Interviewer: The starting design is a nanobody against a glutaredoxin domain-containing protein.

Target: MKKVTIYALSTCLWCKKSKKYFEGKKIPFEAVDYDKQDDARQEEMMEEMRGAGCTGSFPFIKIGGACVQGYDPAEFEKLLGEK

Nanobody: QVQLVESGGGLVQAGGSLRLSCAASGRTSSIKMMGWFRQAQGKEREFVATISVKYGFTYYTNSVKGRFTISRDDATNTVYLQMNSLKPEDTAIYYCAASSSLRKFGHGGPGRELYWGQGTQVTVSS

Co-folded model of the target and the binder:
């Protein structure tokens, strides 16, 4: 239903927990590991995160058009239940 | 050319707080990332925290997450590291670093930081 994108770091513990959350709920998601991208792609990702309203620290989870900063299952459930 | 000057180090009791500062001067317009590394006696220099200059996004090594906060004052080109709930294992020389690349300091690649500060000692007594 809503698109889920995780902007992550490959070694980040909370990023891994976020991926596990969506896997366990069987919710489809795309994850992109920022630290594995080249410089040009990293600039693009920073612009994408800023444009989506993300602030703070990795991970950032975009659900629909809203950005959730960090691992927050309650906020994930709220946004996934909205129309 | 960019110069980095750290300050704010010192001796503090476990559980206490310190705030480190790093003032950047010179041709700072090329800097895209600033941050902190630390080196404890007998260990390799390790990444602590970083902030992207243009975007303000941050990242922390796991052992300091929730206790340390990196921030930046754009008007003064100064980066701060607020260190709370300090532990004896946080004892180290803390180095400011700056890079003209968005690549995270010590994460995701073999890059080197373009500029380093002189270091400031932080000692946490038990």
């Amino acid at each position: 239903m809503k698109k889920v994108t995780i902007y992550a770091l490959s070694t980040c513990l909370w990023c891994k927990k976020s991926k596990k959350y969506f896997e366990g709920k069987k919710i489809p998601f795309e994850a992109v590991d920022y630290d594995k991208q080249d410089d040009a792609r990293q600039e693009e990702m920073m612009e994408e995160m800023r444009g989506a309203g993300c602030t703070g620290s990795f991970p950032f989870i975009k659900i629909g058009g809203a950005c959730v900063q960090g691992y927050d299952p309650a906020e994930f459930e709220k946004l996934l239940g909205e129309k | 050319q960019v110069q980095l000057v750290e300050s704010g180090g010192g001796l503090v009791q476990a559980g206490g707080s310190l705030r480190l500062s790093c003032a950047a001067s010179g041709r700072t317009s090329s800097i895209k990332m600033m941050g902190w590394f630390r080196q404890a006696q007998g260990k390799e220099r390790e990444f602590v925290a970083t902030i992207s200059v243009k975007y303000g996004f941050t990242y922390y090594t796991n052992s300091v997450k929730g206790r340390f906060t990196i921030s930046r004052d754009d008007a003064t080109n100064t980066v701060y590291l607020q260190m709370n709930s300090l532990k004896p294992e946080d004892t180290a020389i803390y180095y400011c670093a700056a890079s003209s690349s968005l690549r995270k300091f010590g994460h995701g690649g073999p890059g080197r930081e373009l500029y380093w500060g002189q270091g400031t000692q932080v000692t946490v007594s038990s």

How does it sit?

Designer: All structures and binding effects here are computed, not measured. Numbering runs sequentially along each chain. In the binder's CDR2 loop, Phe57 nestles among target Met46, Met49, Cys54, Thr55 and Phe60, while Tyr55 lies along a helix, hydrogen-bonding to target Glu43 and Glu47. In CDR3, Leu102 also covers target Met46, and Arg103 forms a salt bridge with target Asp39.

Interviewer: What does F57L/T58V do?

Designer: It ranks worse than the start. It has no reliable pose, but leucine may fill Phe57's hydrophobic site less fully. Binder Thr58's backbone hydrogen bonds to target Gly56 and Ser57 could also be disturbed.

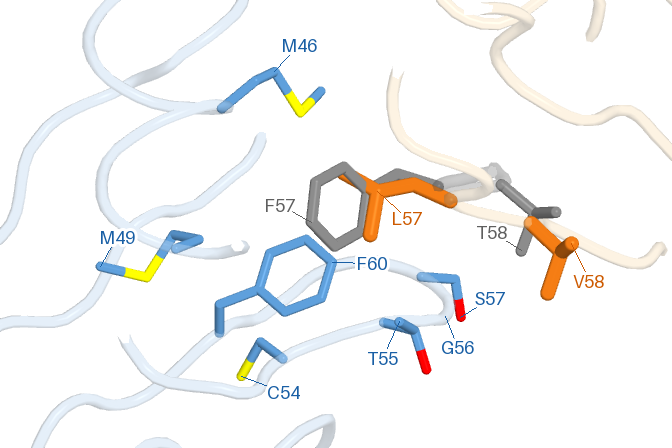
F57L/T58V near target Met46, Gly56 and Phe60, with old side chains gray, new ones orange and target residues blue. These views use one predicted model apiece and draw its polar contacts as dashes; only those that persist from model to model count as bonds in the text.

Interviewer: And Y59F/L102F?

Designer: A predicted gain, making it the current lead. Binder Tyr59 touched only target Leu9; Phe59 also reaches Tyr34, Met46 and Phe58, a nonpolar patch that may suit a ring without a hydroxyl. Binder Phe102 keeps the helix contacts, and its backbone hydrogen bond moves from target Tyr34 to Asp39. Either substitution could be responsible.

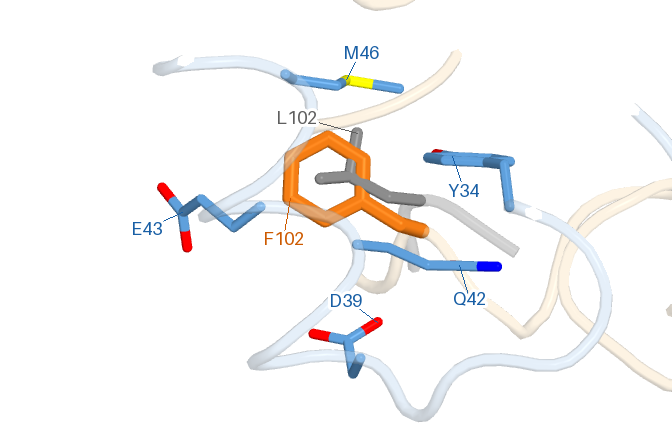
L102F beside target Tyr34, Asp39 and Met46.

Interviewer: How about F59Y/E113K?

Designer: That mutant ranks lower than the current lead. With its hydroxyl restored, binder residue 59 again touches only target Leu9. Binder position 113 has no stable contact either way, so I suspect the lost packing, though the charge reversal may contribute.

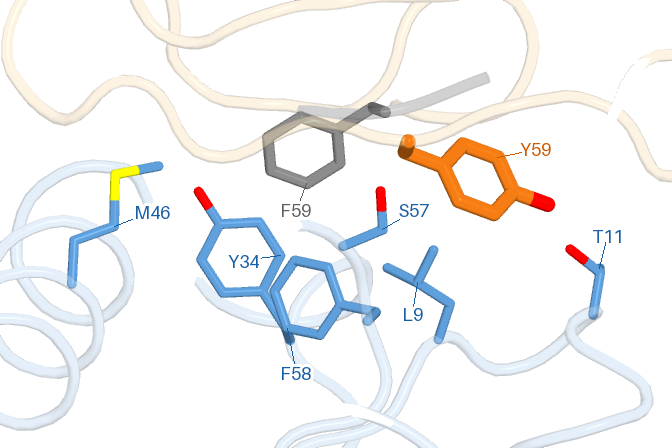
F59Y with target Leu9, Tyr34, Met46 and Phe58.

Interviewer: What happens with F59Y/F102L/H107E/E113K?

Designer: It is predicted to bind worse, and its placement is uncertain. It undoes both of the lead's substitutions. Binder His107 also grazed target Asp35, which might repel a glutamate.

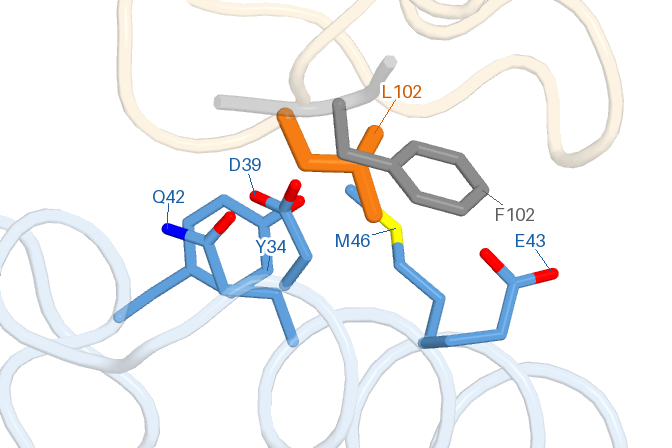
F102L near target Asp39, Gln42 and Met46.

Interviewer: And K32R/Y55I/F57L/G108T?

Designer: A large predicted loss, with no dependable pose. Binder Lys32 and Gly108 had little or no contact, so the likelier cause is removing two rings around target Met46, along with binder Tyr55's hydrogen bond to target Glu43.

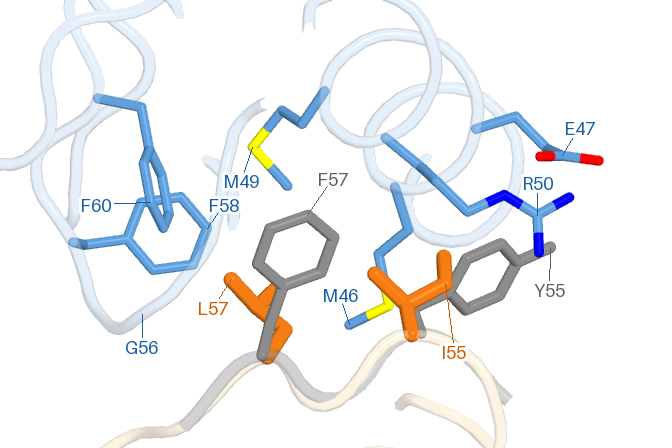
Y55I/F57L laid onto the earlier pose, near target Met46, Glu47 and Phe60.

Interviewer: Where does F57S/H107R land?

Designer: It ranks far lower. Its contacts are unresolved, but small, polar serine probably cannot replace binder Phe57 against the target's methionines and Phe60. Binder His107 was only peripheral.

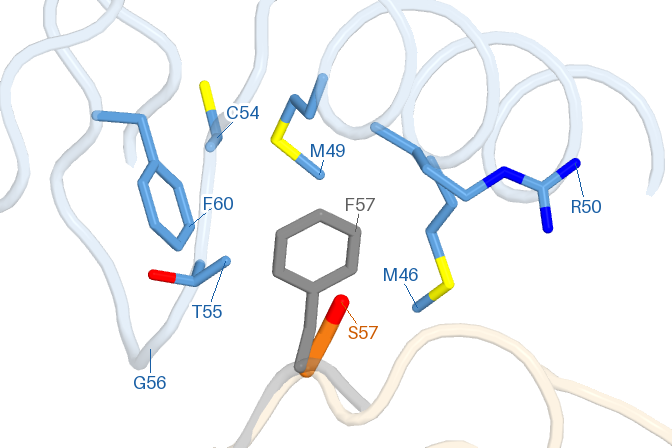
F57S laid onto the earlier pose, among target Met46, Met49 and Phe60.

Interviewer: What about T58I/S101N?

Designer: It is expected to be a weaker binder. In the lead, Thr58 pairs backbones with target Gly56, and Ser101 hydrogen-bonds to target Asp39. Larger side chains might upset either arrangement, but there is no trustworthy pose to check.

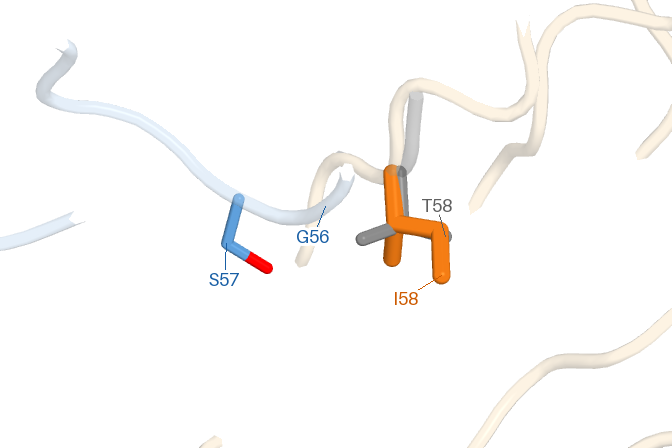
T58I beside target Gly56 and Ser57.

Interviewer: And K32H/Y55F/F57S/R103V?

Designer: It ranks far worse, without a settled placement. The binder loses Phe57's ring, Tyr55's hydroxyl near target Glu43, and the arginine that bonded to target Gln37's backbone. Any of these could matter.

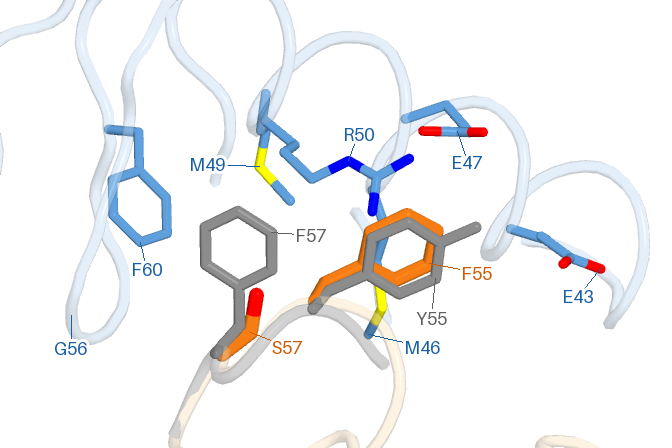
Y55F/F57S laid onto the earlier pose, near target Glu43, Met46 and Phe60.

Interviewer: How does F102Y/H107Y fare?

Designer: It ranks higher and becomes the current lead, retaining Phe59. Binder Tyr102 makes the same contacts as phenylalanine did. Binder residue 107, which only brushed target Asp35 and Gln42, now rests against Leu9. That added nonpolar contact may help, although the substitutions are not separated.

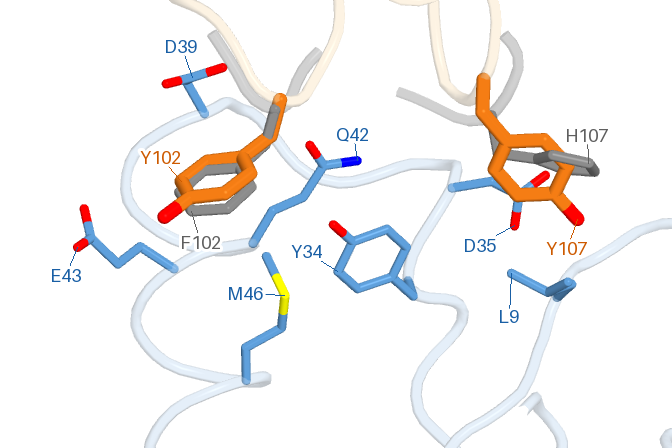
F102Y/H107Y with target Leu9, Asp35, Asp39 and Met46.

Interviewer: What of Y55W/S101A/Y102F/R103F?

Designer: A predicted loss. Binder Trp55 covers the same helix surface without tyrosine's hydrogen bonds to target Glu43 and Glu47. Binder positions 101 and 103 lose their bonds to target Asp39 and Gln37. New bonds from binder Phe103 and Lys104 apparently do not compensate on this acidic surface.

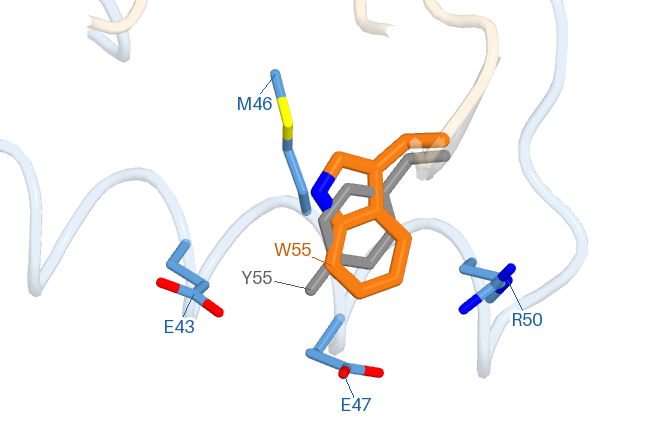
Y55W against target Glu43, Met46, Glu47 and Arg50.

Interviewer: And Y55V/R103Y?

Designer: This one is predicted to bind far worse and cannot be placed reliably. Valine lacks the reach and hydroxyl that let binder Tyr55 engage two target glutamates. Replacing binder Arg103 also removes a positive charge near target Asp39, which may add to the cost.

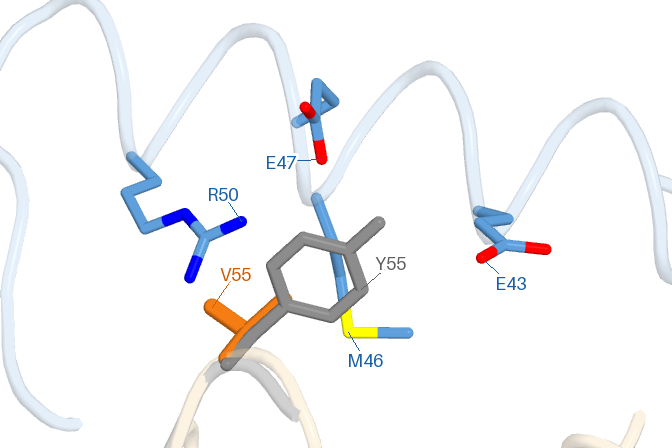
Y55V laid onto the earlier pose, beside target Glu43 and Glu47.

Interviewer: What does Y107H/E113Y give?

Designer: It ranks lower. Binder residue 107 trades target Leu9 for a hydrogen bond and packing with Asp35, while binder Tyr102 loses its hold on target Asp39. That may be a poor exchange. Binder residue 113 still makes no lasting contact.

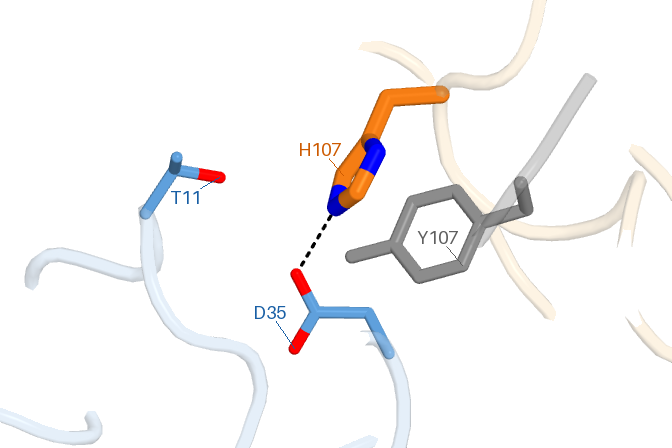
Y107H near target Thr11 and Asp35, with the old binder laid onto the new pose.

Interviewer: And S52L/Y102L/K104G/Y107H?

Designer: The predicted loss is large, and no clear pose emerges. Binder Ser52 sits against target Met46, where leucine may be too bulky. The binder also gives up the tyrosines touching target Asp39 and Leu9, so the cause stays open.

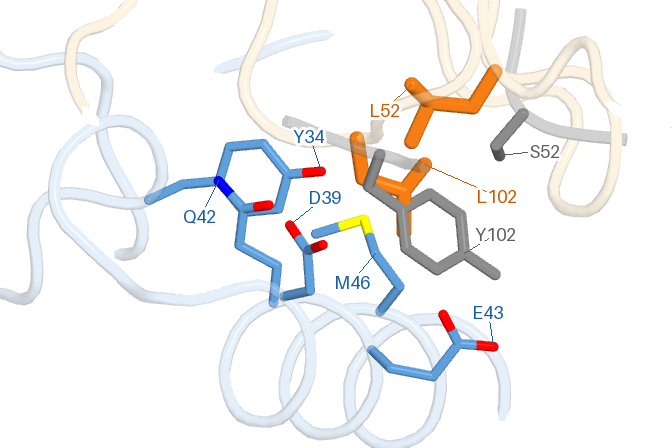
S52L/Y102L around target Tyr34, Asp39 and Met46.

Interviewer: How about Y55L/F57Y/Y107R/G108R?

Designer: It ranks far worse, with its geometry unresolved. Leucine cannot make binder Tyr55's side-chain hydrogen bonds, a hydroxyl may be unwelcome in Phe57's site, and arginine replaces the ring against target Leu9.

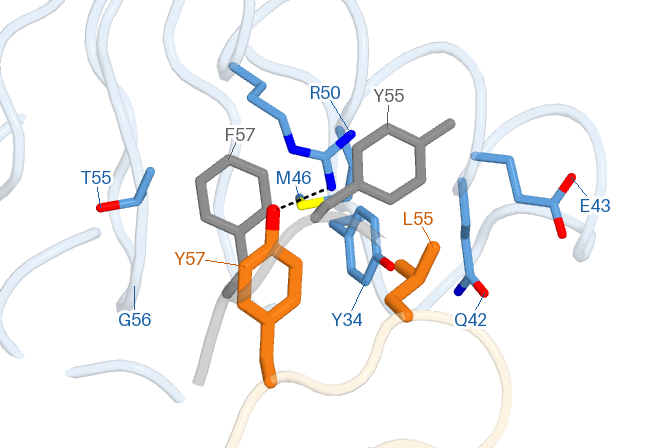
Y55L/F57Y near target Glu43, Met46 and Arg50.

Interviewer: And F59R/Y102M?

Designer: It is expected to be a much weaker binder. Binder Phe59 lay against target Tyr34 and Phe58, whereas arginine merely skims Leu9 and Ser57. Binder Met102 keeps target Gln42 and Met46 but loses Asp39 and Glu43. These flexible side chains seem to fit less snugly than the rings.

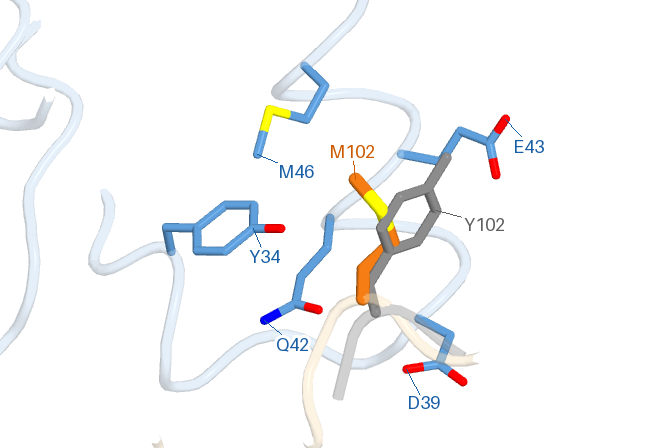
Y102M with target Asp39, Gln42, Glu43 and Met46.

Interviewer: What happens with F57D/Y107H?

Designer: It ranks far lower. No pose is convincing, but burying aspartate's charge among target Met46, Met49 and Phe60 would probably be costly. The binder's Tyr107 is gone too.

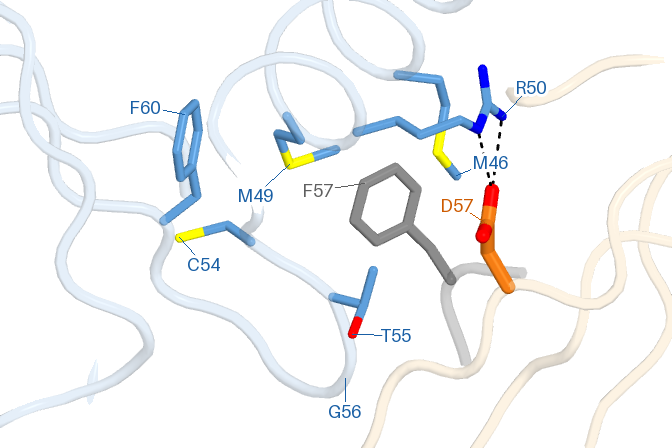
F57D among target Met46, Met49 and Phe60.

Interviewer: And F57Y/Y107W?

Designer: A large predicted loss, although both positions stay aromatic. Binder Phe57's site may not accept even an added hydroxyl, or tryptophan may fit poorly near target Leu9. Without a reliable structure, I cannot say which.

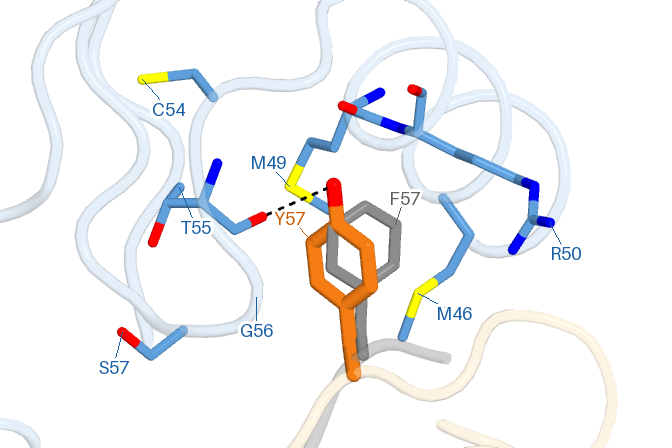
F57Y beside target Met46, Met49 and Cys54.

Interviewer: Where does Y55W/Y102L/R112G/E113Y land?

Designer: It ranks far better and becomes the current lead. Binder Trp55 spreads a larger ring over the same helix residues, keeping a hydrogen bond to target Glu47 but not Glu43. Binder Leu102's backbone bonds to target Tyr34 instead of Asp39. Binder Lys32 and Arg103 gain salt bridges to target Glu43 and Asp39, respectively, while binder Phe59 loses its aromatic partners and Ser101 its hydrogen bond.

The salt bridges may help, but the contacts do not single out a substitution. Binder positions 112 and 113 have no stable contact before or after, and Trp55, Leu102 and Tyr113 each appear in losing mutants, so context probably matters.

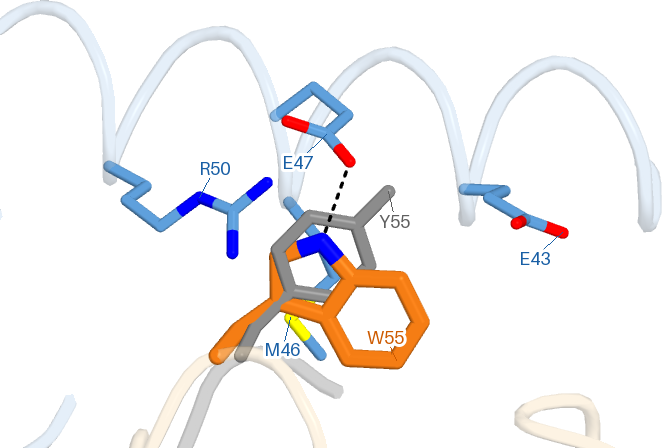
Y55W alongside target Glu43, Met46, Glu47 and Arg50.

Interviewer: And W55R/T58M/F105D/Y107G?

Designer: It is predicted to bind far worse, with no dependable placement. Binder Arg55 might be repelled by target Arg50, and aspartate replaces binder Phe105, which in the lead covers target Tyr34, Met46 and Phe58. Hydrogen bonds from binder Thr58 and Tyr107 to target Ser57 and Asp35 are also at risk.

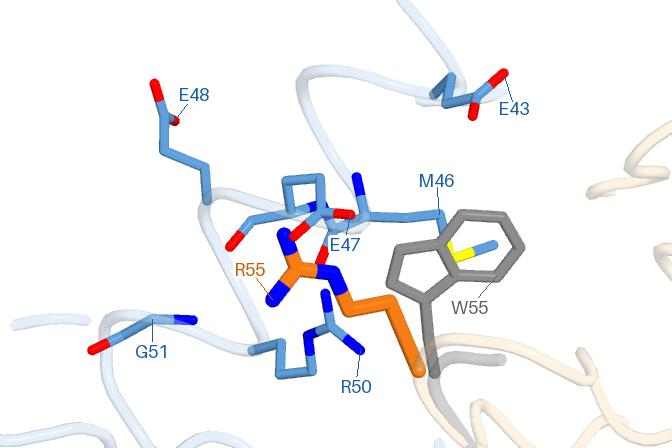
W55R laid onto the earlier pose, near target Glu43, Glu47 and Arg50.

Interviewer: Which design ranks best overall?

Designer: The one carrying Y55W/Y59F/H107Y/R112G/E113Y relative to the start, with position 102 back at leucine. It is predicted to bind far better than the starting design, and its interface is modelled with confidence.

Its sequence: QVQLVESGGGLVQAGGSLRLSCAASGRTSSIKMMGWFRQAQGKEREFVATISVKWGFTFYTNSVKGRFTISRDDATNTVYLQMNSLKPEDTAIYYCAASSSLRKFGYGGPGGYLYWGQGTQVTVSS

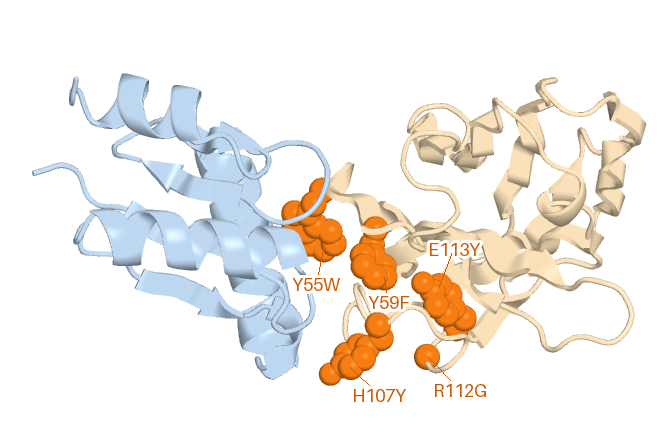
The whole final complex, with the target pale blue, the binder pale orange and side chains that differ from the start as orange spheres.

Interviewer: So what does this target want from a binder?

Designer: The predictions favor hydrophobic cover around target Met46, bordered by polar partners for the acidic residues. In the binder, that means phenylalanine at 57 and an aromatic hydrogen-bond donor, tryptophan or tyrosine, at 55. Every lead keeps a small Ser52 against target Met46 and Thr58 paired with target Gly56's backbone.

The target's Tyr34 and Phe58 appear to welcome a nonpolar ring, supplied by binder Phe59 in the intermediate leads and Phe105 in the best design. Binder position 102 accepts leucine, phenylalanine or tyrosine depending on context, and tyrosine looks preferable at 107. Around the edge, binder Lys32, Lys54 and Arg103 pair with target Glu43, Glu47 and Asp39, respectively.

The predictions argue most consistently against replacing binder Phe57, since every mutant that does so ranks lower. They also disfavor aliphatic residues or arginine at 55, replacing Thr58, and charges at 59 or 105. Each mutant combines substitutions, so these preferences remain inferences.